# Tuning a minibinder against an ArnR1-like winged helix-turn-helix protein

The target is an ArnR1-like winged helix-turn-helix domain-containing protein from Metallosphaera.

Target sequence: MKSRRTSIEIVADILEVVSSGSGSKSSVMKNANLSEGLAGKYLDILRSKGLIDYVEGSYKLTEKGRQMLANFREIRKLELRLNELLNSTISQLS

Starting binder: MSKAEELLEAILAVAARRLREGASEEVEEEEERVFLSLLDYASEGEEDSFFLMLIMRVLMRAASQ

Predicted complex (target, then binder):
């Protein structure tokens, strides 16, 4: 069964990789599991939106990028909590 | 018409399309367009952007089974 990441997941993965200090394009390709074309596309998009900067051969998070990554991390936590509550609730109703 | 309402409608529409049609290049392109619009909205510091991103993440994952 094939499972492809949404654009939300791709961006979150890129921001995580860049935050860890592995911000070269090749490191993003490897660590976020992206083709060259897709990595280049999203890195250009994120830079144009002011979430990352290209500094001395690698990408780094801007202040907006750090805030966005913090938001994605909180969203992931809330998503997991919601899934736990939904599973518990559905189990009680069935 | 507020941008938040437009984004919510777009999020619901692409999630519903994903449920009905499954994954296709057209559905994936629509999801990307909606997300990038949402990302612009969130980058401007709009306070409801957090909930829109949560809604989109939850609905698109559910629609993907």
């Amino acid at each position: 069964m094939k499972s492809r990441r949404t654009s939300i997941e791709i961006v979150a993965d890129i921001l995580e990789v860049v935050s860890s200090g592995s911000g070269s394009k090749s490191s993003v390709m490897k660590n976020a599991n992206l083709s060259e074309g897709l990595a280049g596309k999203y890195l250009d998009i994120l830079r144009s939106k002011g979430l990352i900067d290209y500094v001395e051969g690698s990408y780094k998070l801007t202040e907006k990028g750090r805030q966005m990554l913090a938001n994605f991390r909180e969203i992931r936590k809330l998503e997991l909590r919601l899934n736990e509550l939904l599973n518990s609730t559905i189990s009680q109703l069935s | 018409m507020s941008k938040a309402e437009e984004l919510l409608e777009a999020i619901l529409a692409v999630a519903a399309r994903r449920l009905r049609e499954g994954a296709s290049e057209e559905v994936e392109e629509e999801e990307e367009r909606v997300f990038l619009s949402l990302l612009d909205y969130a980058s401007e510091g709009e306070e409801d952007s957090f909930f829109l991103m949560l809604i989109m993440r939850v609905l698109m994952r559910a629609a993907s089974q």

Nothing here has been measured; all structures and outcomes are computed predictions.

## 1. S24E/L54F

In terms of predicted binding, S24E/L54F makes the binder superior to the starting design, and this variant becomes the running best. Binder position 24, in a loop, has no steady target contact as serine or glutamate. On the binder's helix 3, Phe54 lies against target Ile75 and Leu78, as Leu54 does. The larger ring may cover this hydrophobic patch more fully, although neither swap is tested alone.

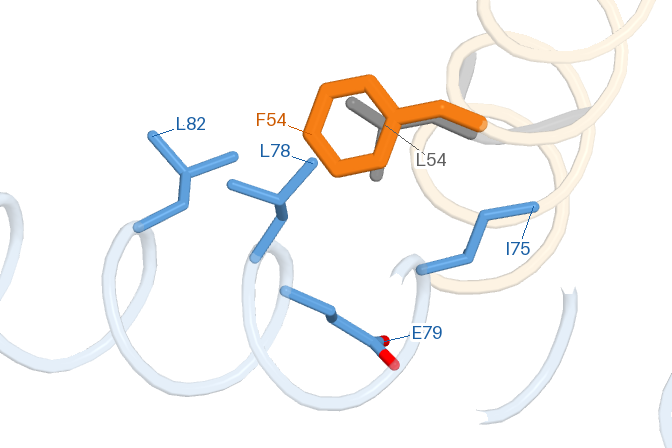
L54F near target Ile75, Leu78, Glu79 and Leu82, with the old side chain gray, the new one orange and target residues blue. Throughout, dashed lines are the polar contacts of just the one model drawn; the text goes by what most predictions agree on, which may be fewer bonds.

## 2. F54D

The computed effect of F54D on binding is strongly detrimental. The binder can no longer be placed reliably on the target. Aspartate is short and charged, so it is probably a poor replacement for a ring resting on target Ile75 and Leu78.

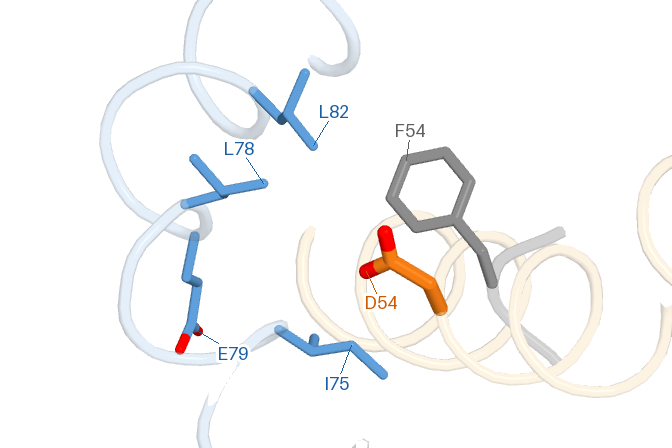
F54D beside target Ile75, Leu78, Glu79 and Leu82.

## 3. L39S/Q65K

Binding after L39S/Q65K is predicted to be much weaker, and no dependable model of the complex emerges. In the running best, Leu39 on helix 2 nestles against target Lys49, Leu51 and Met68, while the binder's terminal Gln65 has no lasting contact. Loss of the nonpolar leucine is therefore the likelier cause.

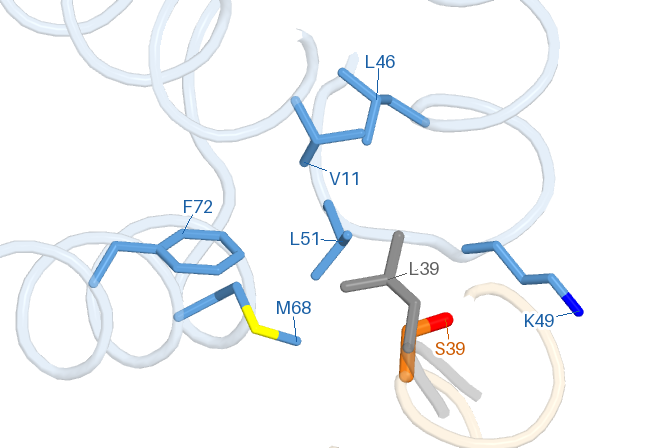
L39S with target residues including Lys49, Leu51 and Met68.

## 4. S43V/M56F

Introduced into this binder, S43V/M56F is a predicted improvement for binding, and both swaps are carried forward. Binder Ser43, on helix 2, only grazes the target, whereas Val43 settles against target Leu51 and Lys64. On helix 3, binder Phe56 takes over methionine's contact with target Ile8. Added nonpolar surface at either site could explain the gain.

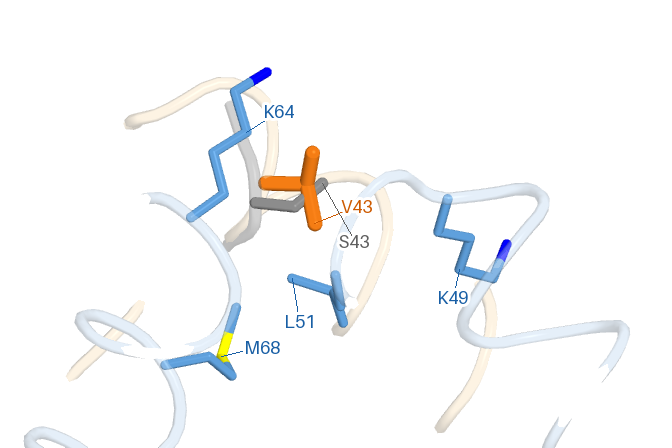
S43V among target Lys49, Leu51, Lys64 and Met68.

## 5. E28Q/R61Y

The E28Q/R61Y variant is modelled as about as good a binder as the running best, which stays in place. Binder Glu28 gives up a salt bridge to target Arg4, and binder Arg61 gives up those to target Glu9 and Glu79. Their replacements scarcely reach the target. These ion pairs may contribute little net stability in this design, since water competes for charged groups.

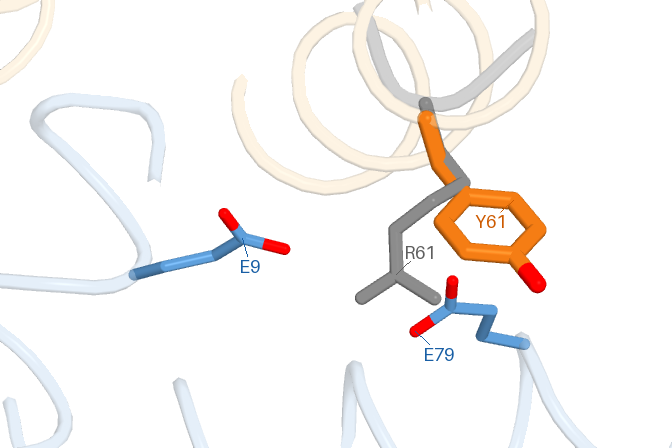
R61Y near target Glu9 and Glu79.

## 6. L36F

Calculations indicate that L36F is roughly neutral toward complex formation, and the swap is not kept. On helix 2, binder Phe36 preserves leucine's contact with target Ile45 and also reaches target Tyr42. Touching more of the target does not necessarily improve a design.

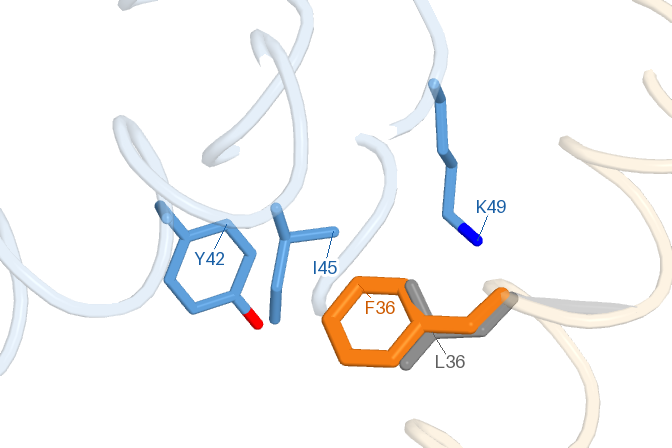
L36F beside target Tyr42, Ile45 and Lys49.

## 7. F35L

For binding the target, F35L is expected to make the binder superior to the running best, so it is carried forward. Binder Phe35, on helix 2, contacts target Ser7, Ile8, Val11 and Phe72; Leu35 retains only Ile8 and Val11. Nearby, binder Glu32, Asp40 and Met53 now press against target Lys41, Lys49 and Ile8, respectively. However, binder Leu39 leaves target Leu51 and Met68, and Glu32 loses its hydrogen bond to target Tyr42. The smaller side chain may let the helices seat more comfortably, but these mixed changes do not settle the reason.

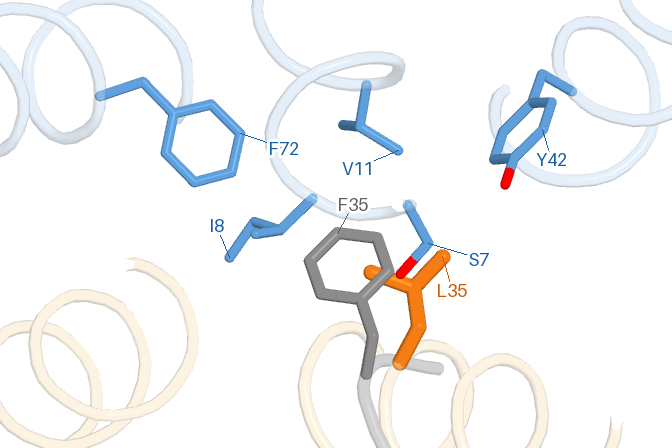
F35L among target Ser7, Ile8, Val11, Tyr42 and Phe72.

## 8. L36F/S64P

The predicted effect of L36F/S64P on binding is detrimental. Binder Phe36 again adds contact with target Tyr42, while Pro64 loses the backbone hydrogen bond from binder Ser64 to target Ser3. Proline lacks an amide hydrogen and may distort the end of helix 3. It is the stronger suspect because L36F alone is neutral, albeit in an earlier background.

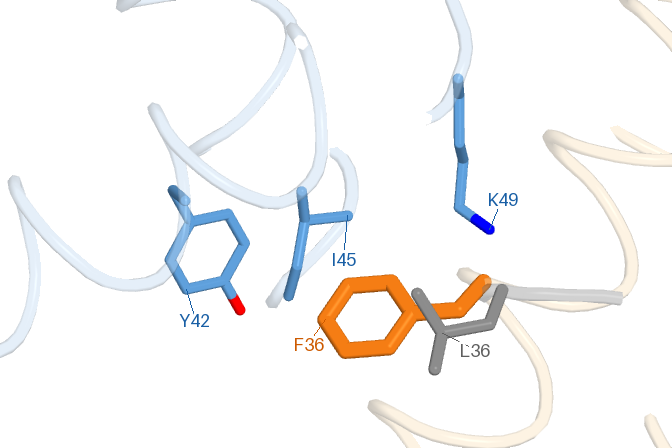
L36F with target Tyr42, Ile45 and Lys49.

## 9. F56E/R61L

Modelled binding after F56E/R61L is far weaker. Binder Glu56 still meets target Ile8, but sets a charge against a hydrocarbon side chain. In the running best, binder Arg61 now hydrogen-bonds to target Ser3 and the Arg4 backbone and forms a salt bridge with target Glu9; Leu61 merely leans on Glu9. Both swaps plausibly mismatch the local chemistry.

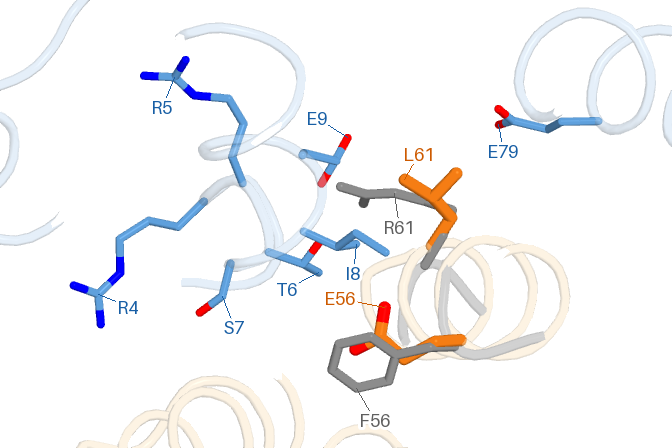
R61L and F56E near target Arg4 through Glu9, and Glu79.

## 10. A23V/V43A

In this binder, A23V/V43A is predicted to be a nearly neutral change for binding, and it is not retained. Binder loop position 23 only brushes target Arg4 with either side chain. Binder Ala43 loses valine's packing against target Leu51 and Lys64 at little apparent cost. This hints that Phe56 matters more to the gain in variant 4.

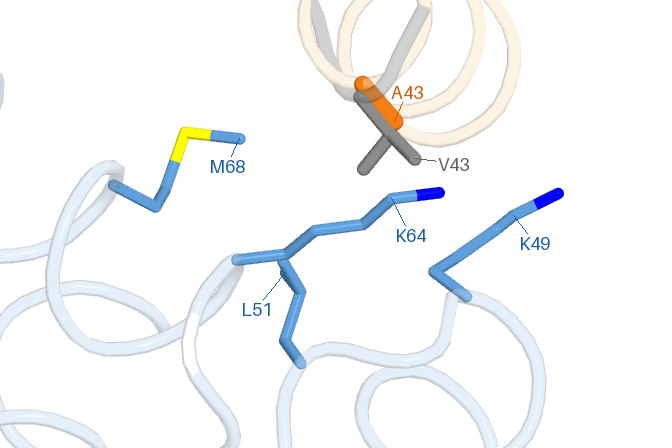
V43A among target Lys49, Leu51, Lys64 and Met68.

## 11. F56V/M60R

The F56V/M60R variant is computed to be a much worse binder than the running best. Binder Val56 no longer reaches target Ile8. Binder Arg60 keeps methionine's contact with target Thr6 and adds a hydrogen bond to the target's Arg4 backbone, but binder Glu31 loses its hold on target Ser7. The losses at Ser7 and Ile8 probably outweigh the new bond.

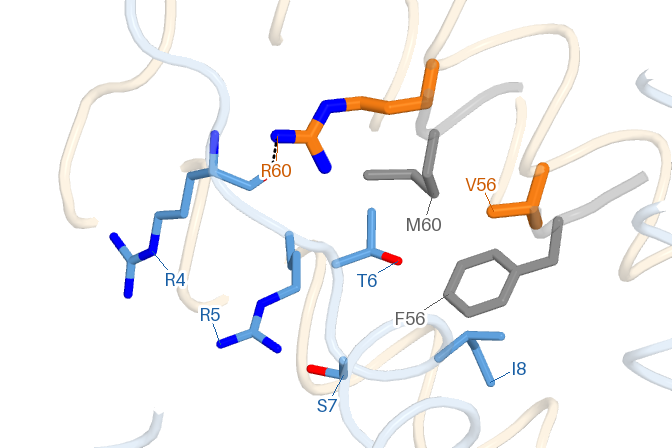
M60R and F56V beside target Arg4 through Ile8.

## 12. E32K/L38Y

Calculations indicate that E32K/L38Y strongly disfavors complex formation. On helix 2, binder Glu32 forms a salt bridge with target Lys41, whereas Lys32 loses it and only skims target Ile45. Binder Tyr38 makes fuller contact with target Ile8 than leucine does. Charge reversal is a plausible cause, though crowding by the tyrosine cannot be excluded.

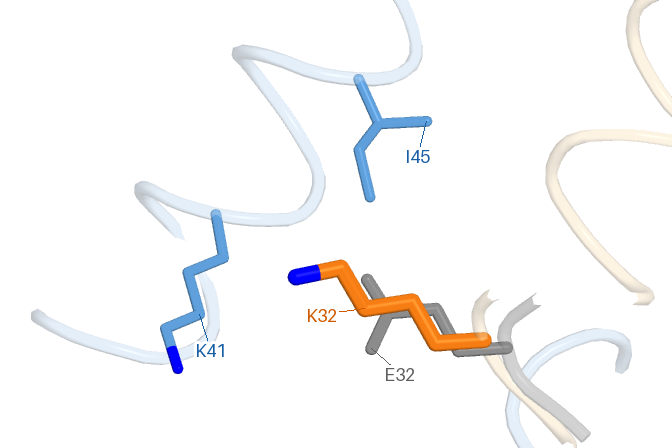
E32K near target Lys41 and Ile45.

## 13. M53F

In predicted binding, M53F leaves the binder about on par with the running best, so methionine stays. Binder Met53, on helix 3, sits among target Ile8, Met68, Phe72 and Ile75. Phenylalanine keeps all but Ile75, suggesting that this hydrophobic site accepts either a flexible chain or a ring.

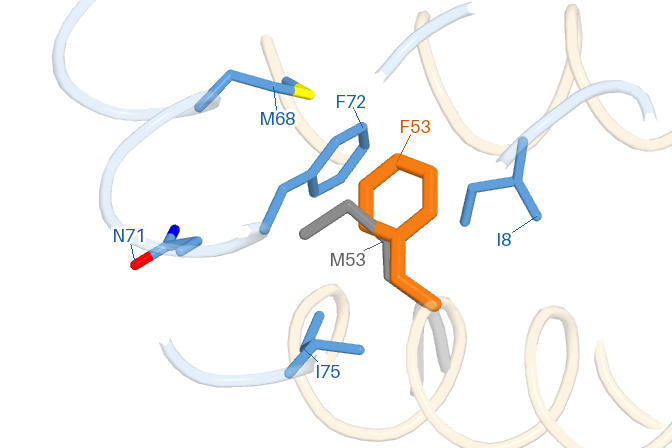
M53F among target Ile8, Met68, Asn71, Phe72 and Ile75.

## 14. F50Y/F56W

The modelled effect of F50Y/F56W on binding is severely detrimental. Binder Tyr50 retains phenylalanine's contacts with target Asn71, Glu74, Ile75 and Leu78, and binder Trp56 remains on target Ile8. The contacts do not explain so large a loss. Burying a hydroxyl or accommodating a bulkier ring might be costly.

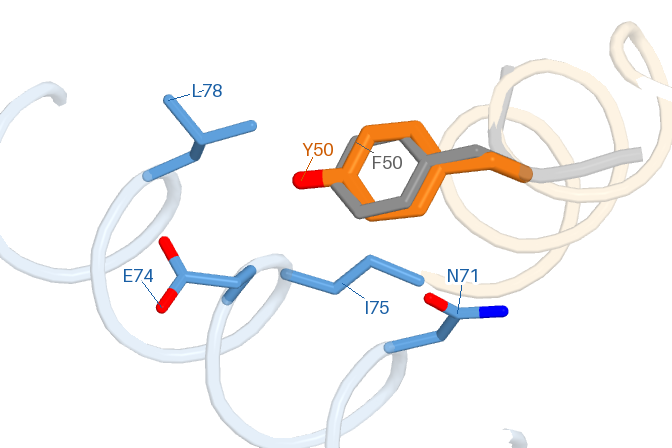
F50Y beside target Asn71, Glu74, Ile75 and Leu78.

## 15. E32A/F56L

Binding after E32A/F56L is expected to be much weaker. Binder Ala32 cannot form the salt bridge to target Lys41, while binder Leu56 still touches target Ile8. Binder Glu31 also loses a hydrogen bond to target Ser7. Together with variant 12, this suggests that the acid at position 32 matters, although losing the ring at 56 may contribute.

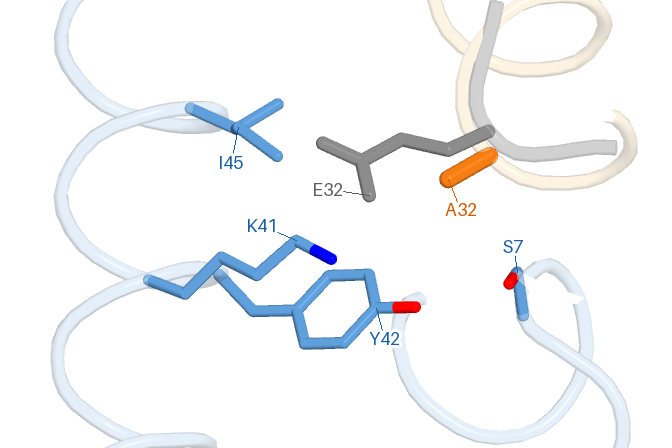
E32A near target Ser7, Lys41, Tyr42 and Ile45.

## 16. F54D

Introduced into the current running best, F54D is a large predicted setback for binding, as in variant 2. This time the model shows binder Asp54 touching target Ile75, losing Leu78 and lying close to the target's negatively charged Glu79. Lost hydrophobic packing and charge repulsion probably act together.

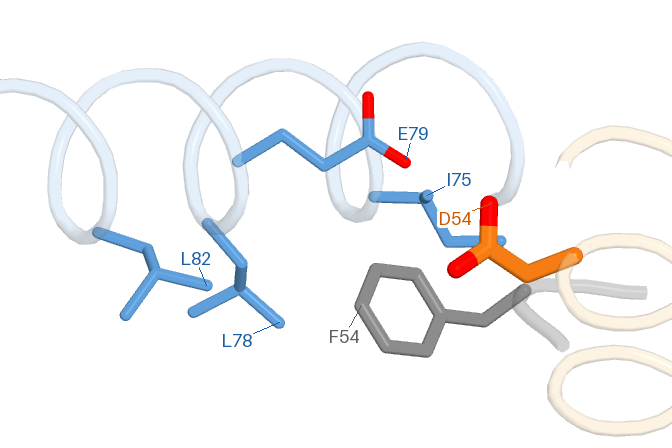
F54D with target Ile75, Leu78, Glu79 and Leu82.

## 17. L39S/R61E

The L39S/R61E variant is predicted to be a far worse binder than the running best, and its position on the target is uncertain. It removes binder Leu39, which rests on target Lys49, and replaces binder Arg61 with an acid that could repel target Glu9. Both variants containing L39S fare badly, but neither isolates that swap.

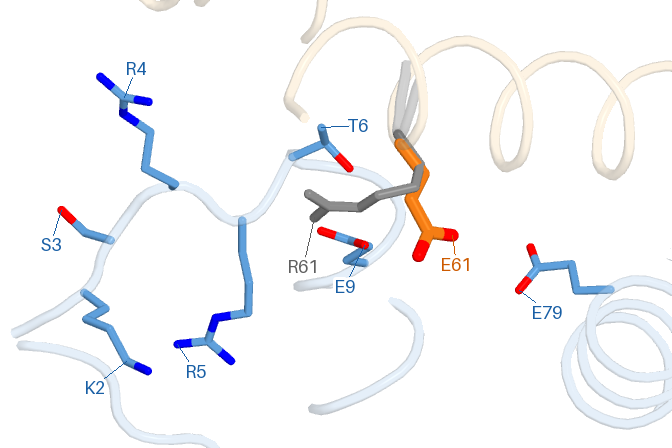
R61E near target residues including Ser3, Arg4, Glu9 and Glu79.

## 18. F54W/R61S

Calculations indicate that F54W/R61S disfavors complex formation. Binder Trp54 keeps target Ile75 but loses Leu78, so a larger ring need not cover more of the patch. Binder Ser61 hardly reaches target Thr6 and Glu9, and arginine's hydrogen bonds and salt bridge disappear. Either swap could account for the decline.

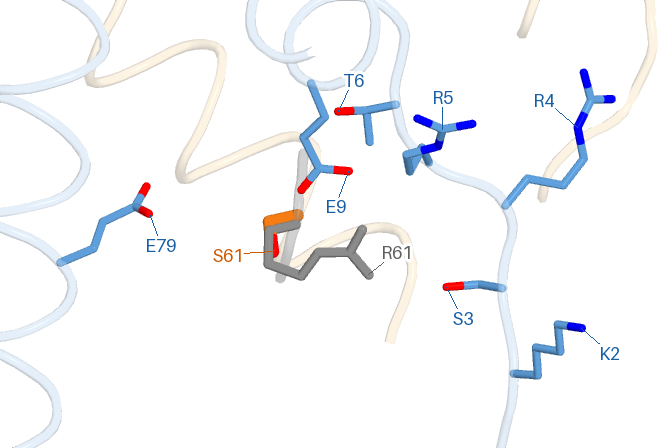
R61S near target residues including Ser3, Arg4, Thr6 and Glu9.

## The final design and what the target wants

The best design overall is variant 7, which carries S24E/F35L/S43V/L54F/M56F. It is predicted to bind far better than the starting design, and its interface is modelled with confidence.

Final binder: MSKAEELLEAILAVAARRLREGAEEEVEEEEERVLLSLLDYAVEGEEDSFFLMFIFRVLMRAASQ

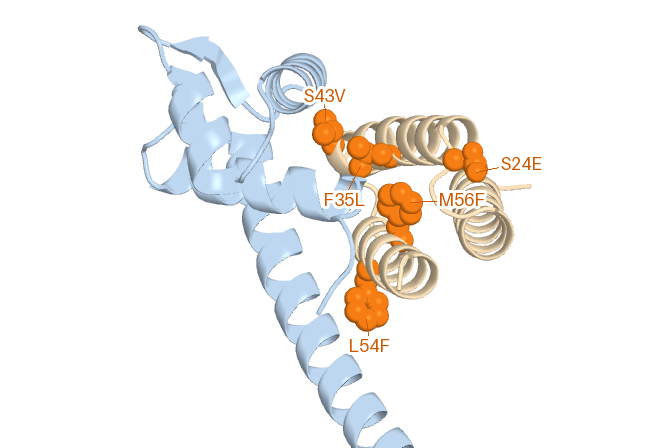
The whole final complex, with the target pale blue, the binder pale orange and side chains that differ from the start as orange spheres.

The predictions favor a hydrophobic face built from binder helices 2 and 3. Binder Phe50 and Phe54 cover target Ile75 and Leu78, while binder Leu35, Met53 and Phe56 gather around target Ile8. Single swaps give the clearest lessons: leucine is preferred to phenylalanine at 35, phenylalanine is strongly preferred to aspartate at 54, and positions 36 and 53 tolerate phenylalanine without benefit. Paired swaps suggest keeping binder Leu39, Phe50 and Phe56, whereas position 43 accepts alanine as well as valine.

Around this face, the favored design pairs binder Glu31 with target Ser7, binder Glu32 with target Lys41, and binder Arg61 with target Ser3, Arg4 and Glu9. The evidence for these is less direct, and an earlier design tolerates tyrosine at 61.

The predictions disfavor variants that put acids against the target's hydrophobic patches. With less certainty about the individual swaps, they also argue against removing the acid at binder position 32, shrinking Leu39 to serine, changing the ring at 50 or 56, and placing proline at 64.